Researcher: The target is the ATP-binding protein of an amino acid ABC transporter from Bacillota. The site is mostly loops, with parts of nearby helices and a strand, and the binder is a nanobody.

Target sequence: MNDNSSLIVVDDVKKYYNDGEIKALDGVSTDIRKGEVVVIIGPSGSGKSTLLRTLNLLEHPTDGKIIFDGVNLMDKNVNINLHRQKMGMVFQHFNLFPHMTVLKNMTIAPMKLLKKSKEEAEKKAMELLNVVNLADRAEAYPAQLSGGQKQRVAIARSLCMDPEVMLFDEPTSALDPEMVGEVLAVMKDLANQGMTMAVVTHEMAFAREVASRVIFMADGKIVEEGTPSEIFDNPKNERLKQFLSKVI

Starting binder: QWQLVESGGGLVQAGGSLRLSCTASGFTDNDYIIGWYRQTAGNEREWVAFINALGVTKYADSVEGRFTISRDNAKNTVYLQMNSLKPEDTAVYYCAAYAFDFRRRRDQLYWGQGTPVTVSS

Modeller: All the structures and binding outcomes here are computed predictions, and none comes from an assay. Numbering runs sequentially along each chain, without an antibody scheme.

Researcher: What happens to binding when the binder carries R105K?

Modeller: It is predicted to stay about level. In the binder's CDR3, Arg105 forms a salt bridge with target Asp176 and a hydrogen bond to the backbone of target Leu175. Lysine only grazes target Ala174 and Asp176, while elsewhere binder Val56 settles against target Ile108. Keeping a positive charge near the aspartate may be enough. With no clear gain, the start remains the working design.

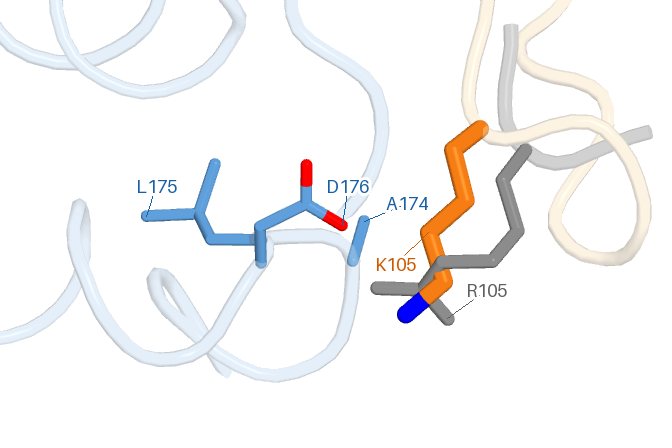
R105K beside target Ala174, Leu175 and Asp176, with the old side chain gray, the new one orange and target residues blue. In every panel, a dashed line is a polar contact in that particular model; a bond that most other predictions lack is treated as absent in the text.

Researcher: Will I33Y let the binder engage the target more strongly?

Modeller: No, less strongly, by the prediction. Ile33 in CDR1 rests against target Asn95, Leu96 and Phe97. The tyrosine design has no reliable pose, so its contacts are unknown, but the larger ring may not fit so close to that loop.

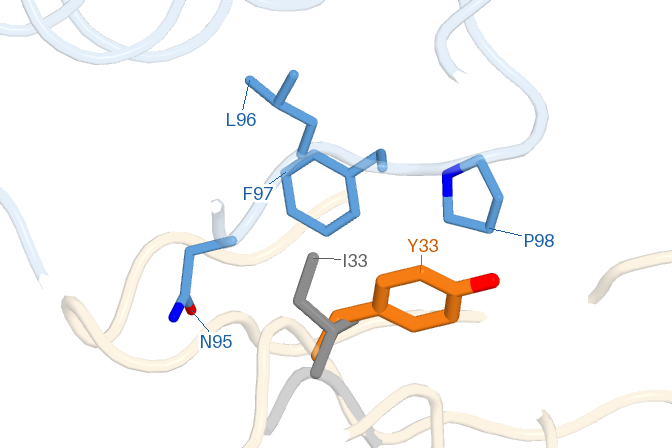
I33Y laid onto the working design's pose, near target Asn95, Leu96, Phe97 and Pro98.

Researcher: Does R105Q do anything to binding at all?

Modeller: Yes, it weakens predicted binding. Glutamine can hydrogen-bond, but it cannot replace arginine's salt bridge to target Asp176. This design can't be placed with confidence, though the contrast with lysine suggests that charge matters here.

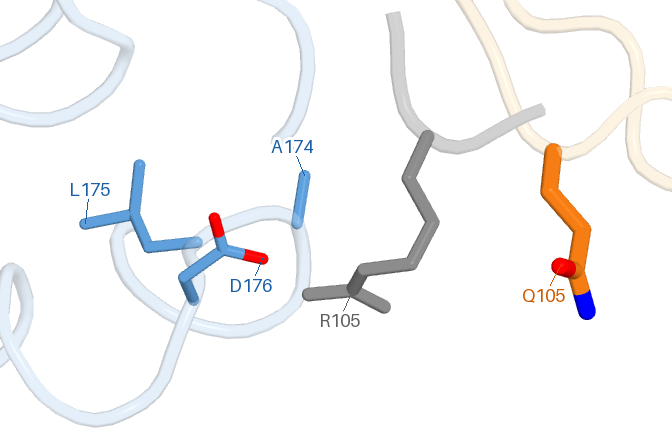
R105Q overlaid on the working design's pose, with target Ala174, Leu175 and Asp176.

Researcher: What is the expected effect of Y98E?

Modeller: It is expected to diminish binding. The binder's Tyr98, in CDR3, lies against the target's Pro98. Aromatic rings pair well with proline, and a charged glutamate probably covers it poorly, although no dependable pose shows this.

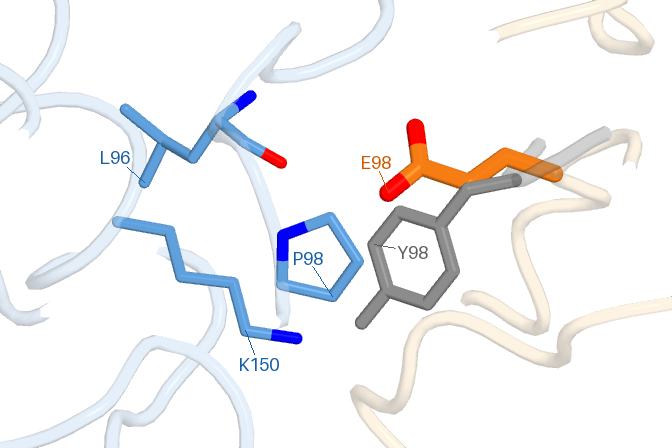
Y98E superimposed on the working design's pose, near target Leu96, Pro98 and Lys150.

Researcher: What happens to binding with L54W?

Modeller: It is predicted to deteriorate. Leu54 in CDR2 makes nonpolar contact with target Met89 and Phe91. Tryptophan is also hydrophobic but may be too bulky for the space. Where it would sit is uncertain.

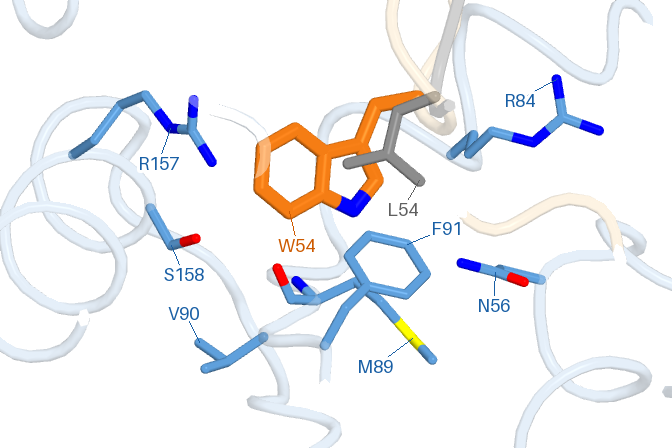
L54W among target residues including Met89, Val90, Phe91 and Arg157.

Researcher: Will T57Q make the binder hold more strongly?

Modeller: No, about as strongly in the model. Thr57 in CDR2 hydrogen-bonds to Lys112 on a target helix. Glutamine does so too and adds a bond from its own backbone, yet that brings no evident advantage. The working design keeps threonine.

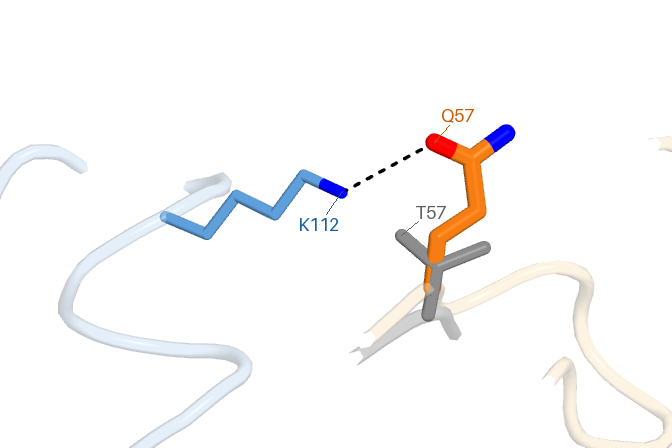
T57Q next to target Lys112.

Researcher: Does L54I affect binding at all?

Modeller: Yes, the computed binding weakens. Isoleucine matches leucine in size but branches closer to the backbone, and the design gives no trustworthy pose. Taken with tryptophan, this suggests that the surface at target Met89 and Phe91 prefers leucine's particular shape.

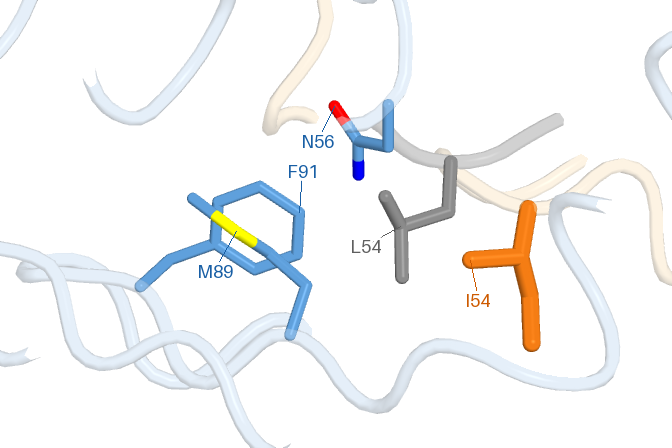
L54I with target Asn56, Met89 and Phe91.

Researcher: In short, what should I expect from R105H?

Modeller: Binding is expected to diminish. Histidine is shorter than arginine and mostly uncharged at neutral pH, making it a poor replacement in the salt bridge to target Asp176. Its contacts are unresolved, but all the swaps here fit a preference for a long, positive side chain.

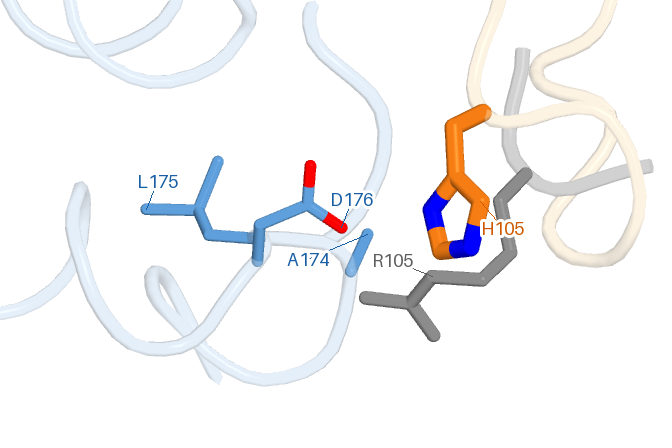
R105H laid onto the working design's pose, beside target Ala174, Leu175 and Asp176.

Researcher: What happens when the binder carries F50T?

Modeller: Predicted binding deteriorates. Phe50 in CDR2 sits against the rings of target Phe97 and His99. The new design has no settled pose, but threonine is probably too small to cover the same surface.

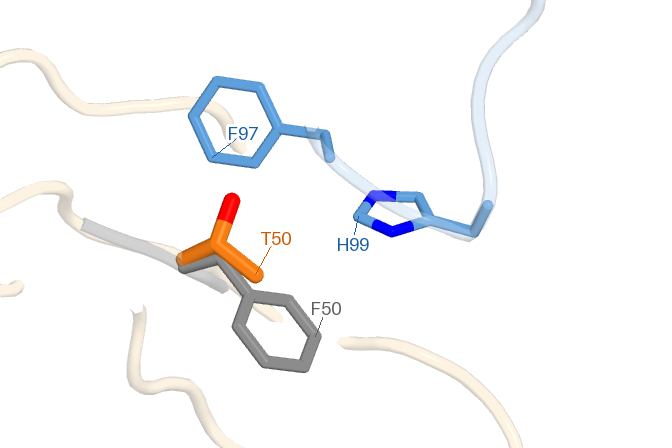
F50T overlaid on the working design's pose, with target Phe97 and His99.

Researcher: Will A53H let it engage more strongly?

Modeller: No, it is modelled as binding less strongly. Ala53 in CDR2 touches target Phe91 while its backbone hydrogen-bonds to target Asn95. Such a close approach may leave no room for a ring, though histidine's placement is unclear. The working design is still the starting sequence.

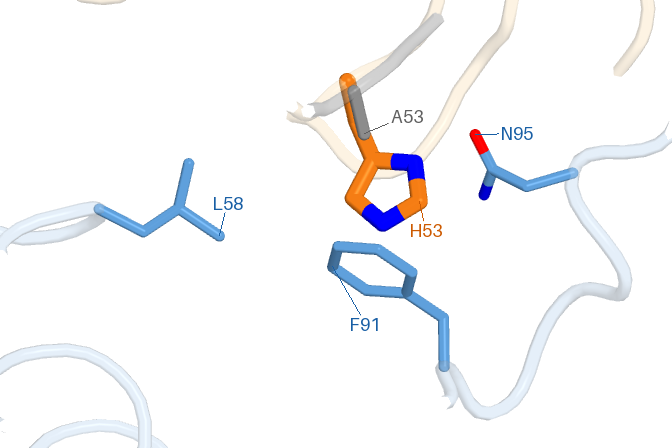
A53H superimposed on the working design's pose, near target Leu58, Phe91 and Asn95.

Researcher: Does V56I do anything to binding?

Modeller: Yes, it greatly strengthens predicted binding. Val56 in CDR2 only brushes target Phe97 and Ile108, whereas isoleucine nestles against the target's helical residues Ile108 and Leu113. The extra carbon seems to close a gap between nonpolar surfaces while preserving valine's branching near the backbone. This becomes the working design.

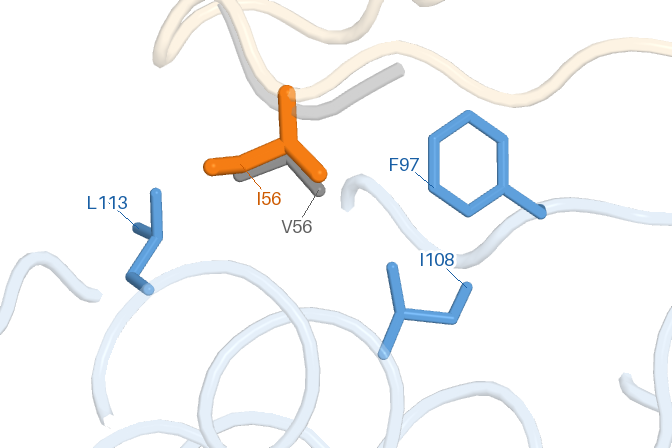
V56I beside target Phe97, Ile108 and Leu113.

Researcher: What is the expected effect of adding N52Q?

Modeller: It is expected to diminish binding. Asn52 in CDR2 lies against target Phe97. With glutamine, the binder adopts a different pose, and the new residue hydrogen-bonds to the backbone of target Lys23, outside the original site. The longer side chain may fit the original arrangement poorly, so Asn52 stays.

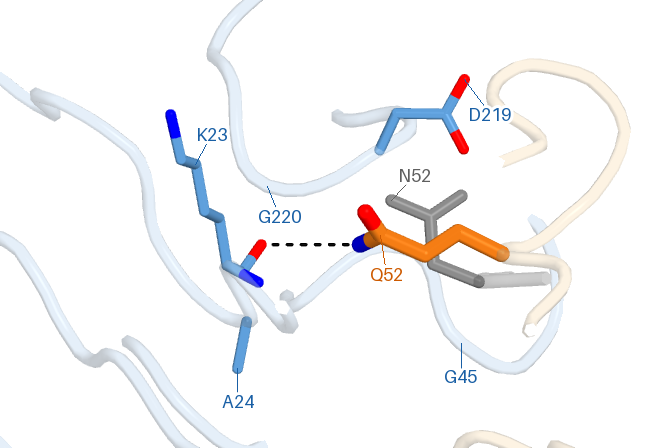
N52Q with the earlier binder laid onto the new pose, near target Lys23, Ala24, Gly45, Asp219 and Gly220.

Researcher: What happens when the working design carries K58T?

Modeller: Binding is predicted to improve by a wide margin. Lys58 in CDR2 leans on target Met100. Threonine keeps that contact, also meets target Phe97 and Ile108, and hydrogen-bonds to target His99. Its compact pairing of a methyl and a hydroxyl seems to suit a largely nonpolar patch with a polar partner.

Nearby, binder Phe50 gains contact with target Pro98 and binder Ile56 with target Phe97, although binder Asp107 loses its contact with target Phe94. The working design now carries V56I/K58T.

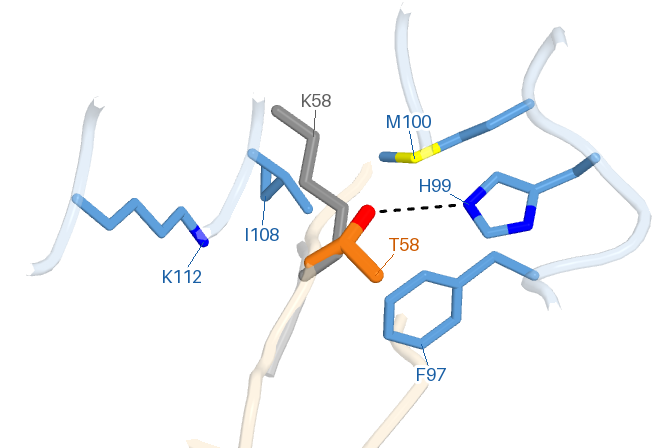
K58T among target Phe97, His99, Met100, Ile108 and Lys112.

Researcher: Will T58R let that design engage the target more strongly?

Modeller: No, far less strongly, according to the prediction. Arginine still reaches target Met100 and Ile108, but gives up the contact with Phe97 and the hydrogen bond to His99. Binder Ile56 also parts from target Phe97. Elsewhere, binder Asp29 gains a salt bridge with target Arg53 and binder Asp31 a hydrogen bond to target His93, without making up the loss.

Lysine and arginine both fare much worse than threonine, which suggests that a long, positive side chain is ill suited here. The working design keeps Thr58.

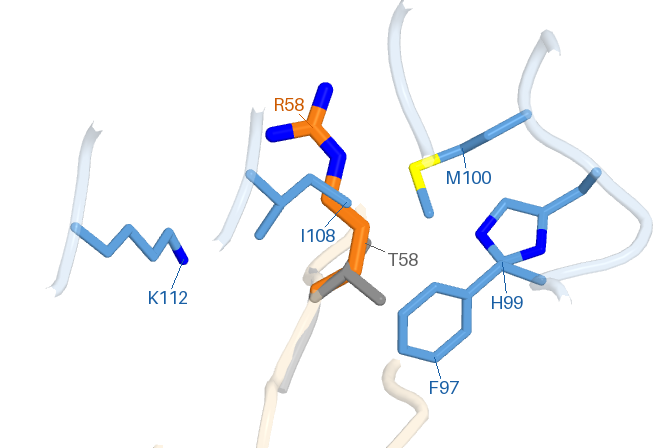
T58R with target Phe97, His99, Met100, Ile108 and Lys112.

Researcher: Does N52M change binding at all?

Modeller: Yes, modelled binding weakens. Methionine retains asparagine's contact with target Phe97 and extends to Asn95. However, binder Ala53 loses its backbone hydrogen bond to that same Asn95, and binder Ile56 comes away from target Ile108. Binder Asp29 gains a salt bridge with target Arg53, and binder Arg105 a hydrogen bond to the backbone of target Ala174, but these apparently don't compensate. As with glutamine, extra length at position 52 may disturb the surrounding fit.

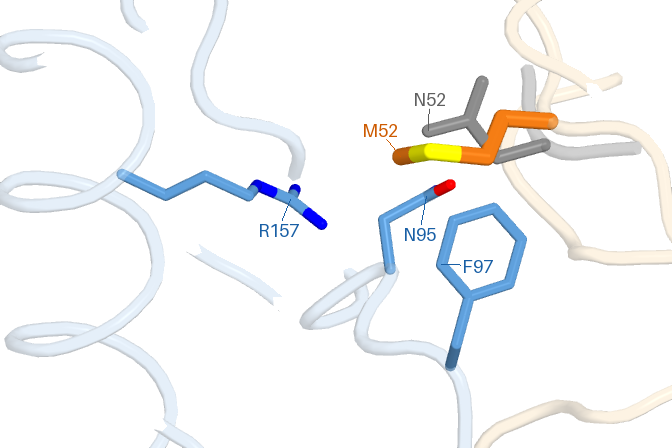
N52M beside target Asn95, Phe97 and Arg157.

Researcher: Which design ranks best overall?

Modeller: The one carrying V56I/K58T. It is predicted to bind far better than the start, and its interface is modelled with confidence.

Its sequence: QWQLVESGGGLVQAGGSLRLSCTASGFTDNDYIIGWYRQTAGNEREWVAFINALGITTYADSVEGRFTISRDNAKNTVYLQMNSLKPEDTAVYYCAAYAFDFRRRRDQLYWGQGTPVTVSS

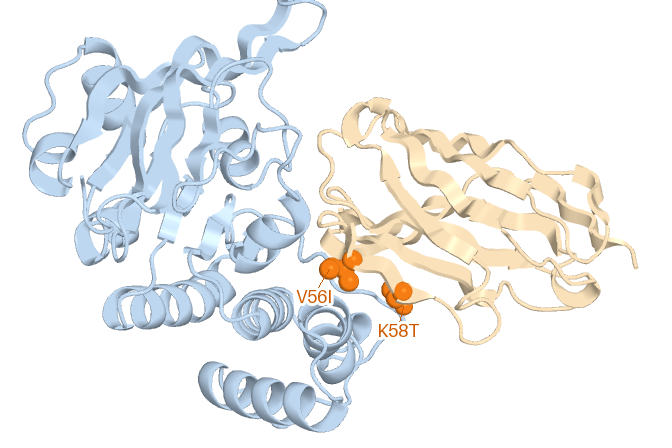
The whole final complex, with the target pale blue, the binder pale orange and the V56I/K58T side chains as orange spheres.

Researcher: So what does this target want from a binder?

Modeller: The predictions favor a close, mostly nonpolar fit over the target's loop from Phe91 to Met100 and the neighboring helix. On the binder, that means isoleucine at 56 to reach the helix and a compact threonine at 58 to touch target Phe97 and hydrogen-bond to His99. They also favor keeping the binder's aromatic Phe50 and Tyr98, aliphatic Ile33 and Leu54, and small Asn52 and Ala53.

Around that core, binder position 105 does best with arginine or lysine near target Asp176, while position 57 accepts threonine or glutamine as a partner for target Lys112. Binder Asp31 and Asp107 form salt bridges with target Arg53 and Lys150, respectively, and binder Trp47 and Phe100 add aromatic contact, though no swap tests these.

The predictions argue against extra bulk at binder positions 33, 53 and 54, earlier branching at 54, and longer side chains at 52. They also disfavor trading the rings at 50 and 98 for smaller polar or charged groups, removing the charge at 105, or putting a long, positive side chain at 58.